Student: The target is a bacterial phosphohydrolase: MTEPKQGWFQTSTGTQFTLPNFNPRLIDIEDIAHALSQQCRFNGHTWNFYSVAEHSVRVSKEVPVEDRLWGLLHDASEAYLGDVVKPLKVLLPDYQKMEDDLMRVICGVFDLPSRMPESVKRADLVLLATERRDMTFDLDSNNVAVWDDLVGVDPLVGRISSWSYIEAKQRFLQRFEELT

The starting nanobody is: QVQLVESGGGSVQAGGSLRLSCAASGRTLRTVNMAWFRQAPGKERENVAVIRGYTGRTYYAESVKGRFTISRDNAKNTVYLQMNSLKPEDTAVYYCAAEELSADYTYGPSDFDYWGQGTQVTVSS

Predicted starting complex, target first:
Amino acid sequence: MTEPKQGWFQTSTGTQFTLPNFNPRLIDIEDIAHALSQQCRFNGHTWNFYSVAEHSVRVSKEVPVEDRLWGLLHDASEAYLGDVVKPLKVLLPDYQKMEDDLMRVICGVFDLPSRMPESVKRADLVLLATERRDMTFDLDSNNVAVWDDLVGVDPLVGRISSWSYIEAKQRFLQRFEELT
Amino acid sequence: QVQLVESGGGSVQAGGSLRLSCAASGRTLRTVNMAWFRQAPGKERENVAVIRGYTGRTYYAESVKGRFTISRDNAKNTVYLQMNSLKPEDTAVYYCAAEELSADYTYGPSDFDYWGQGTQVTVSS
């Protein structure tokens, strides 16, 4: 017998969002944009504020037309589950499963294929390399730690000048309108 | 919670056109999937067209592809069905319906939560 262990929290639109059984009716783009715009990338260890929402908008601009909405929403589950750094996430298999389950629900709501396109995976790595260059401390040192995931990945030419959380939310929603 | 009011039905000669409207209240069109169904006398209610909430992606029954177009105006909270090249077989009561957002792509009558009262479309030879 299934024994549900339902918890909940209130979202920015006032929705009672339940987990671990995810209800597609409770998914709301306004909540996603709001939460992601206030979530720091890199667990907050950038030299200036840099949001998951800004990251998502930038990824959406680096993929083919058919993949742009997937790029914008590729981290949408983090609006409800938080942004957990990869080394910690690897240690939390139940969290990883919930993240995958929620992303599947989100894909259904927004008519996305359930599997992340290869173009989005590549764009995410390119943005990671760019963000390491522009948003983390001093890369001029000869003694900079090697980021294994970035070996052979070239950053974008342009530099990131990061957005406030207000601007990030606005640009995320504007991008969503452009792509739907 | 969601109220749906159809309009635009009527009588037309075969080969003619009609445009149905469905005004929604209680929810914005982005938060529900909207559909048109039809029911001819003695037949079961069948899906004609669907427009999905957030993406606006559309789906059509094979019998109407190329002739019917579902669309919406989010500012007016209204869904439309443009029916061109009408045939006598299109004679039916047309219903507007809404369902809560889902991860499924099934569009039978039992999948829809809210219904309008229907509008008659009659296509004469």

Tutor: All the structures and outcomes we discuss are computed predictions, and none is an experimental measurement.

Student: Numbering each chain sequentially, the first round makes the replacement Y54W in the binder's CDR2. What happens?

Tutor: Predicted binding is far stronger, and this becomes the incumbent, the best design so far and the basis for the next round. The starting design has no reliable placement on the target. Now W54 rests against target D28, I29 and F110 and hydrogen bonds to the backbone of target I27. The larger indole ring probably anchors the loop by covering this mostly hydrophobic patch.

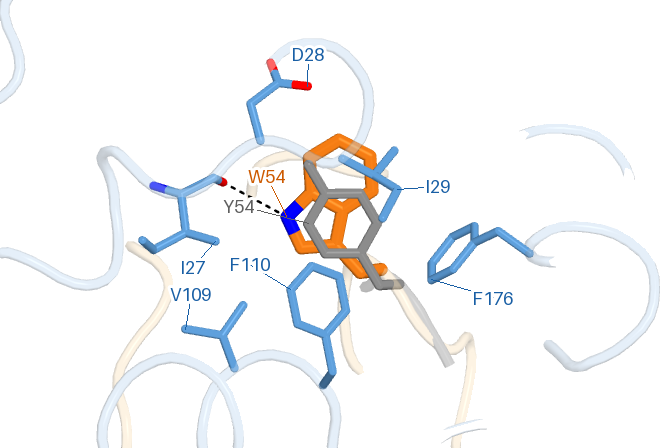
Y54W near target I27, D28, I29 and F110, with the old side chain gray, the new one orange and target residues blue. Dashes in these pictures mark polar contacts in a single prediction; only those that persist from model to model count as bonds in the text.

Student: What about R27G, in the binder's CDR1?

Tutor: It is predicted to destabilize the complex, so arginine stays. Binder R27 sits close to target R25, another positive charge, while glycine makes no lasting contact. Although that repulsion goes, W54 also loses its hydrogen bond to target I27. Perhaps glycine's flexibility unsettles the neighboring loops.

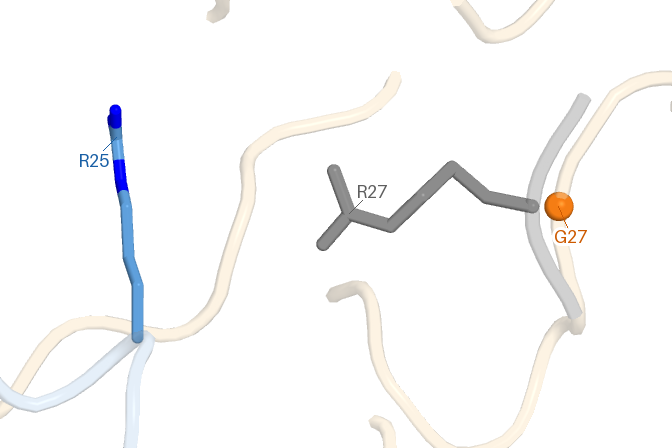
R27G beside target R25.

Student: How does T55R in CDR2 fare?

Tutor: This variant is expected to be a far weaker binder and is dropped. T55 lies against target F110 and D111 and hydrogen bonds to D111. Arginine might seem a natural partner for that aspartate, but the binder can no longer be placed with confidence. The long side chain may not fit where threonine does.

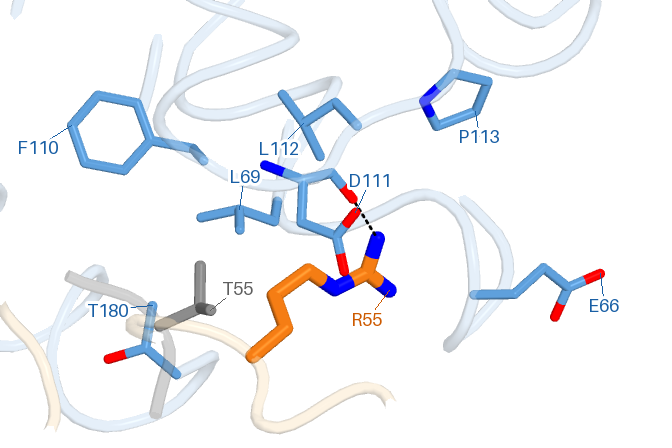
T55R with target residues including L69, F110 and D111.

Student: And T55L at the same position?

Tutor: That is predicted to be severely damaging too, so T55 remains. Again no dependable binding arrangement emerges. Leucine could in principle suit target F110, but its side chain cannot hydrogen bond to D111. Both the added bulk and the missing hydroxyl may matter.

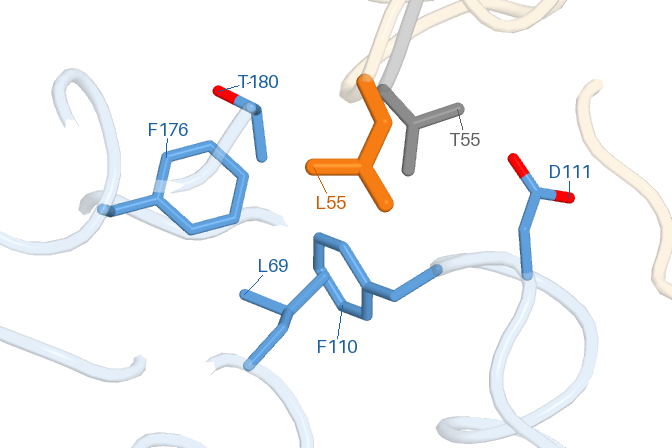
T55L laid onto the earlier design's pose, near target L69, F110 and D111.

Student: Moving to CDR3, what does Y105W do?

Tutor: It is predicted to be tolerated, with no clear gain, and the incumbent keeps tyrosine. Both rings hydrogen bond to the backbone of target G108. Tryptophan trades tyrosine's hydrogen bond to target D111 for packing against that residue, apparently an even exchange.

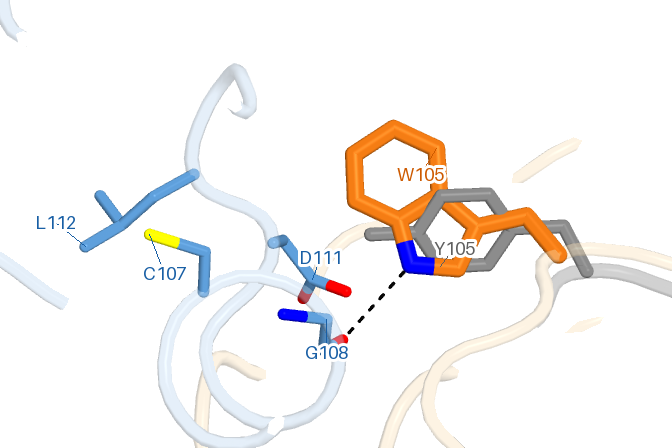
Y105W near target G108 and D111.

Student: What comes of S102R, also in CDR3?

Tutor: It is expected to enhance affinity, and R102 joins W54 in the incumbent. Serine and arginine both only graze target P24, G108 and V109, so the contacts do not explain the gain.

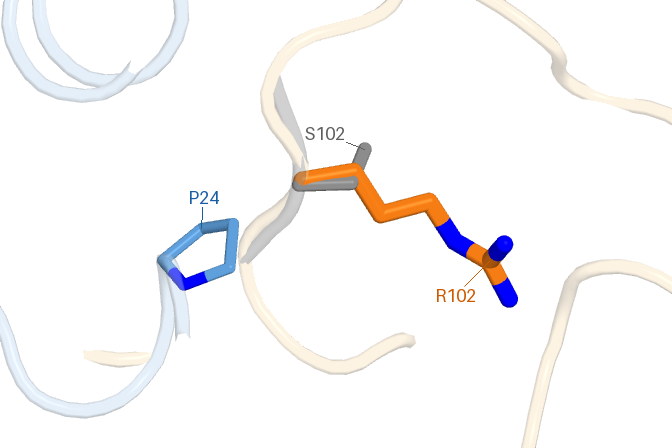
S102R beside target P24.

Student: And its neighbor, A103T?

Tutor: Predicted binding is essentially unchanged, so the incumbent stands. Alanine just brushes target P24, V105 and G108, whereas the larger threonine settles against them. Binder Y105 also picks up a hydrogen bond to the G108 backbone that the current incumbent lacks. Closer contact does not always bring a benefit.

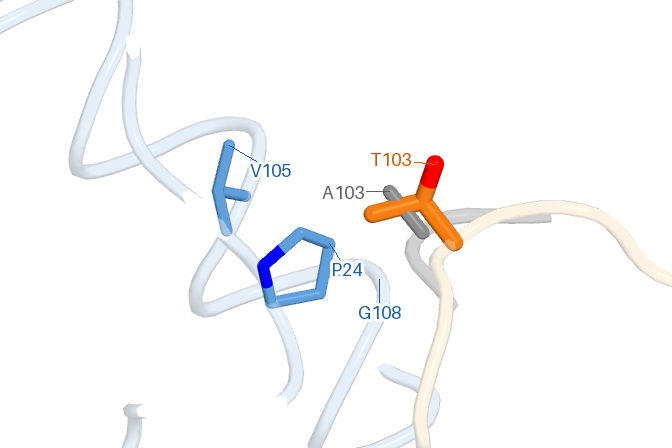
A103T among target P24, V105 and G108.

Student: Suppose CDR3 takes L101Q and A103T together.

Tutor: The pair is predicted to stabilize the complex, and both are carried forward. L101 skims target P24, R25, I27 and V109, while Q101 sits firmly against P24. T103 packs as in the previous round, Y105 again gains its bond to target G108, and W54 now reaches target V109. Since A103T alone makes little difference, glutamine probably supplies the gain, by itself or in cooperation with threonine.

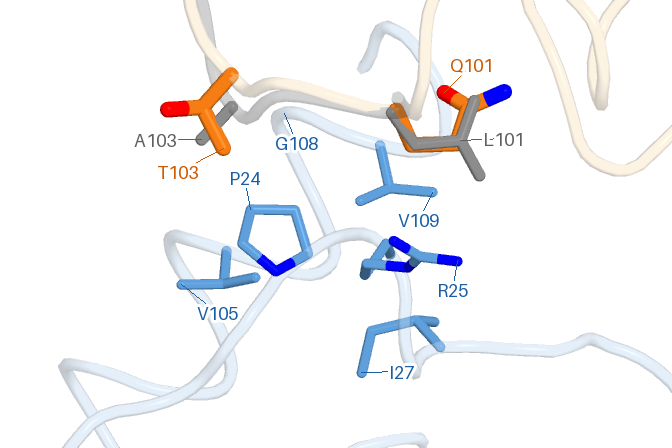
L101Q and A103T with target P24, R25, V105, G108 and V109.

Student: With those in place, what does the reversal W54Y do?

Tutor: It is expected to reduce affinity sharply, so W54 is retained. Tyrosine still meets target I29, V109, F110 and F176 and hydrogen bonds to the I29 backbone, but gives up tryptophan's contact with D28. Elsewhere, Q101 gains hydrogen bonds to the target backbone at P24 and I27, and Y105 loses its bond to G108. The new bonds seem a poor substitute for the indole's broad surface.

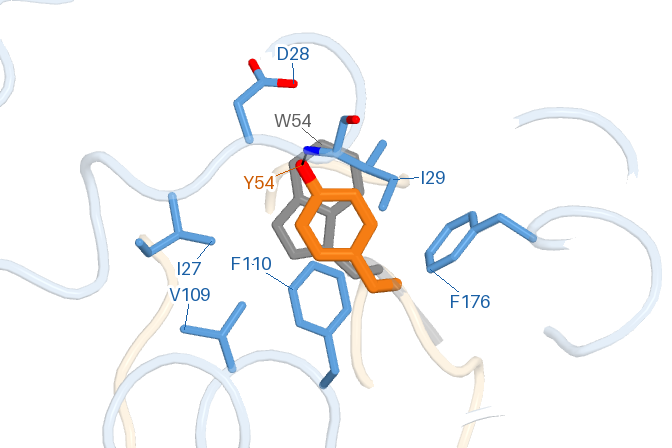
W54Y near target D28, I29, V109, F110 and F176.

Student: What if W54Y is combined with Q101L?

Tutor: Predicted binding is far weaker than the incumbent's, and neither is kept. Y54 makes the same contacts as in the previous round, and L101 only lightly meets target P24, R25 and V109. Binder R30 gains a hydrogen bond to target T180, while Y105 loses its bond to target G108. W54Y alone is enough for a large loss, so leucine's share is unclear.

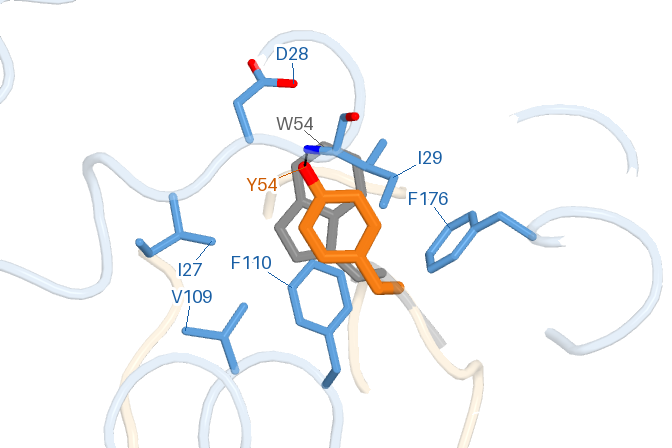
W54Y from the paired replacements, near target D28, I29 and F110.

Student: How about T55Q in CDR2 with Y105K in CDR3?

Tutor: Together they are predicted to destabilize the complex greatly, and the incumbent is unchanged. There, T55 engages target F110 and D111, and Y105 bonds to the target G108 backbone. The variant's placement is too uncertain to assign contacts. Earlier rounds make position 55 a suspect, but neither replacement is tested alone.

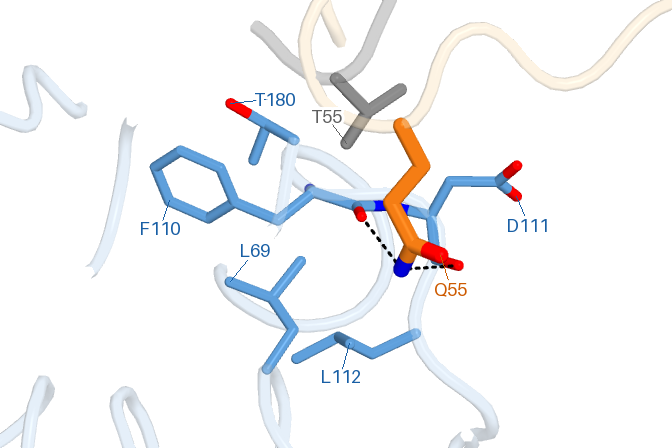
T55Q near target L69, F110 and D111.

Student: What is the result of W54M in CDR2 plus E100Y in CDR3?

Tutor: That design is expected to be a much weaker binder and is set aside. Methionine keeps contact with target I29, V109 and F110 but misses D28 and F176. Y100 still leans on target R25, without glutamate's salt bridge. Q101 adds packing against R25 and hydrogen bonds to the target backbone at P24 and I27, evidently too little to compensate. Either replacement, or both, could be responsible.

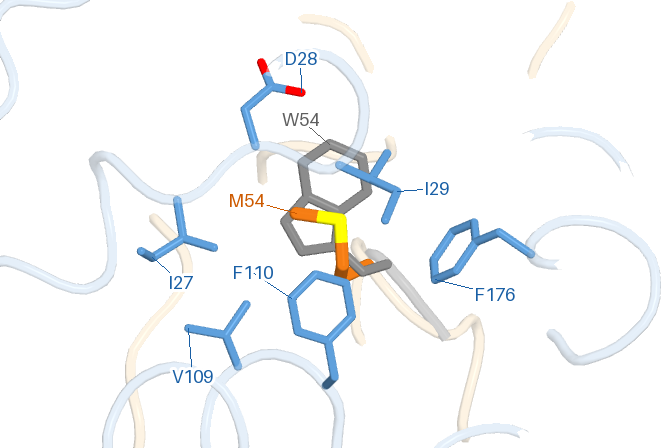
W54M with target D28, I29, V109, F110 and F176.

Student: And T55S in CDR2?

Tutor: It is predicted to be highly damaging, so threonine stays. Serine retains a hydroxyl that could bond to target D111, yet the binder finds no convincing position. This suggests that threonine's methyl group matters, perhaps by packing against target F110 or by orienting the hydroxyl.

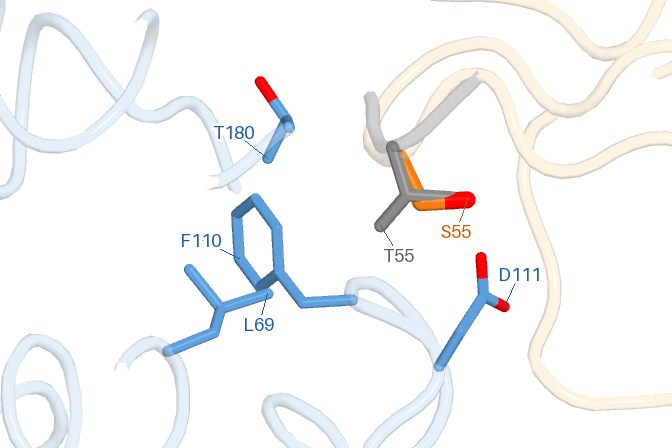
T55S laid onto the earlier design's pose, near target F110 and D111.

Student: What does E99Q in CDR3 do?

Tutor: This replacement is predicted to be advantageous and enters the incumbent. Neither residue makes a persistent target contact, so the effect is presumably indirect. Y105 gains packing against target G108 and D111, while E100 loses its salt bridge to target R25. Removing the charge may let the loop settle differently.

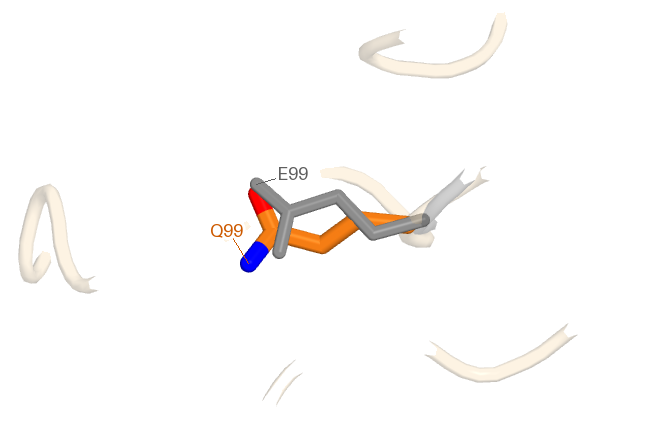
E99Q, with no target residue close enough to be drawn.

Student: And T31K in CDR1?

Tutor: Predicted binding stays about the same, and the incumbent keeps T31. Threonine has no stable contact with the target, whereas lysine forms a salt bridge with target D28. The cost of shedding water and restraining a flexible side chain may cancel that attraction.

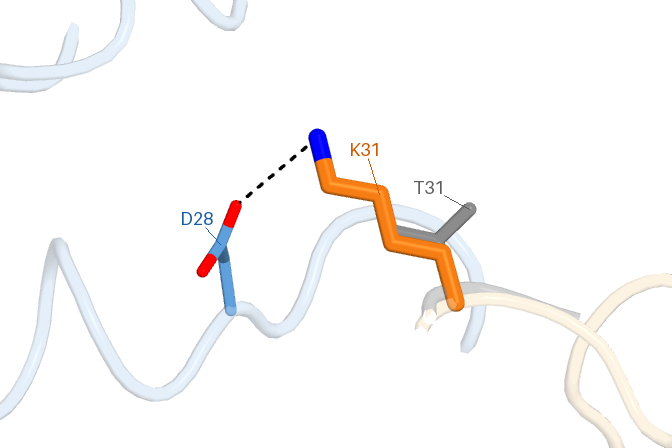
T31K beside target D28.

Student: Which design is best overall?

Tutor: The one carrying Y54W, E99Q, L101Q, S102R and A103T. It is expected to be a far stronger binder than the start, and its interface is modelled with confidence.

Its sequence is: QVQLVESGGGSVQAGGSLRLSCAASGRTLRTVNMAWFRQAPGKERENVAVIRGWTGRTYYAESVKGRFTISRDNAKNTVYLQMNSLKPEDTAVYYCAAQEQRTDYTYGPSDFDYWGQGTQVTVSS

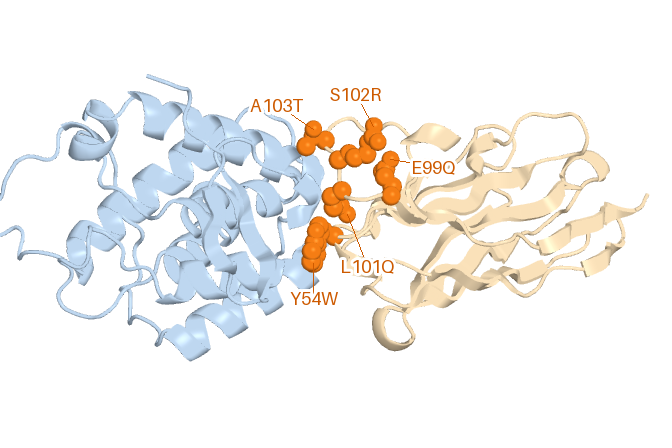
The whole final complex, with the target pale blue, the binder pale orange and side chains that differ from the start as orange spheres.

Student: So what does this target want from a binder?

Tutor: Above all, the predictions favor two CDR2 residues: a broad aromatic tryptophan at 54, covering target D28, I29, V109 and F110, and a small, branched, hydroxyl-bearing threonine at 55, against target F110 and D111. Binder R52 and R57 also gather around D111, with R52 forming a salt bridge, and binder R30 pairs with target E177 and T180, though no round tests these arginines.

In CDR3, they favor Q101 with T103 over the target's P24, V105, G108 and V109 surface, and an aromatic hydrogen bond donor at binder position 105 for the G108 backbone. Neutral Q99 and positive R102 are preferred despite little direct contact.

They argue against tyrosine at binder position 54, glycine at 27, and arginine, leucine or even serine at 55. An extra salt bridge or hydrogen bond does not by itself promise stronger predicted binding, so preserve the fit of W54 and T55 first.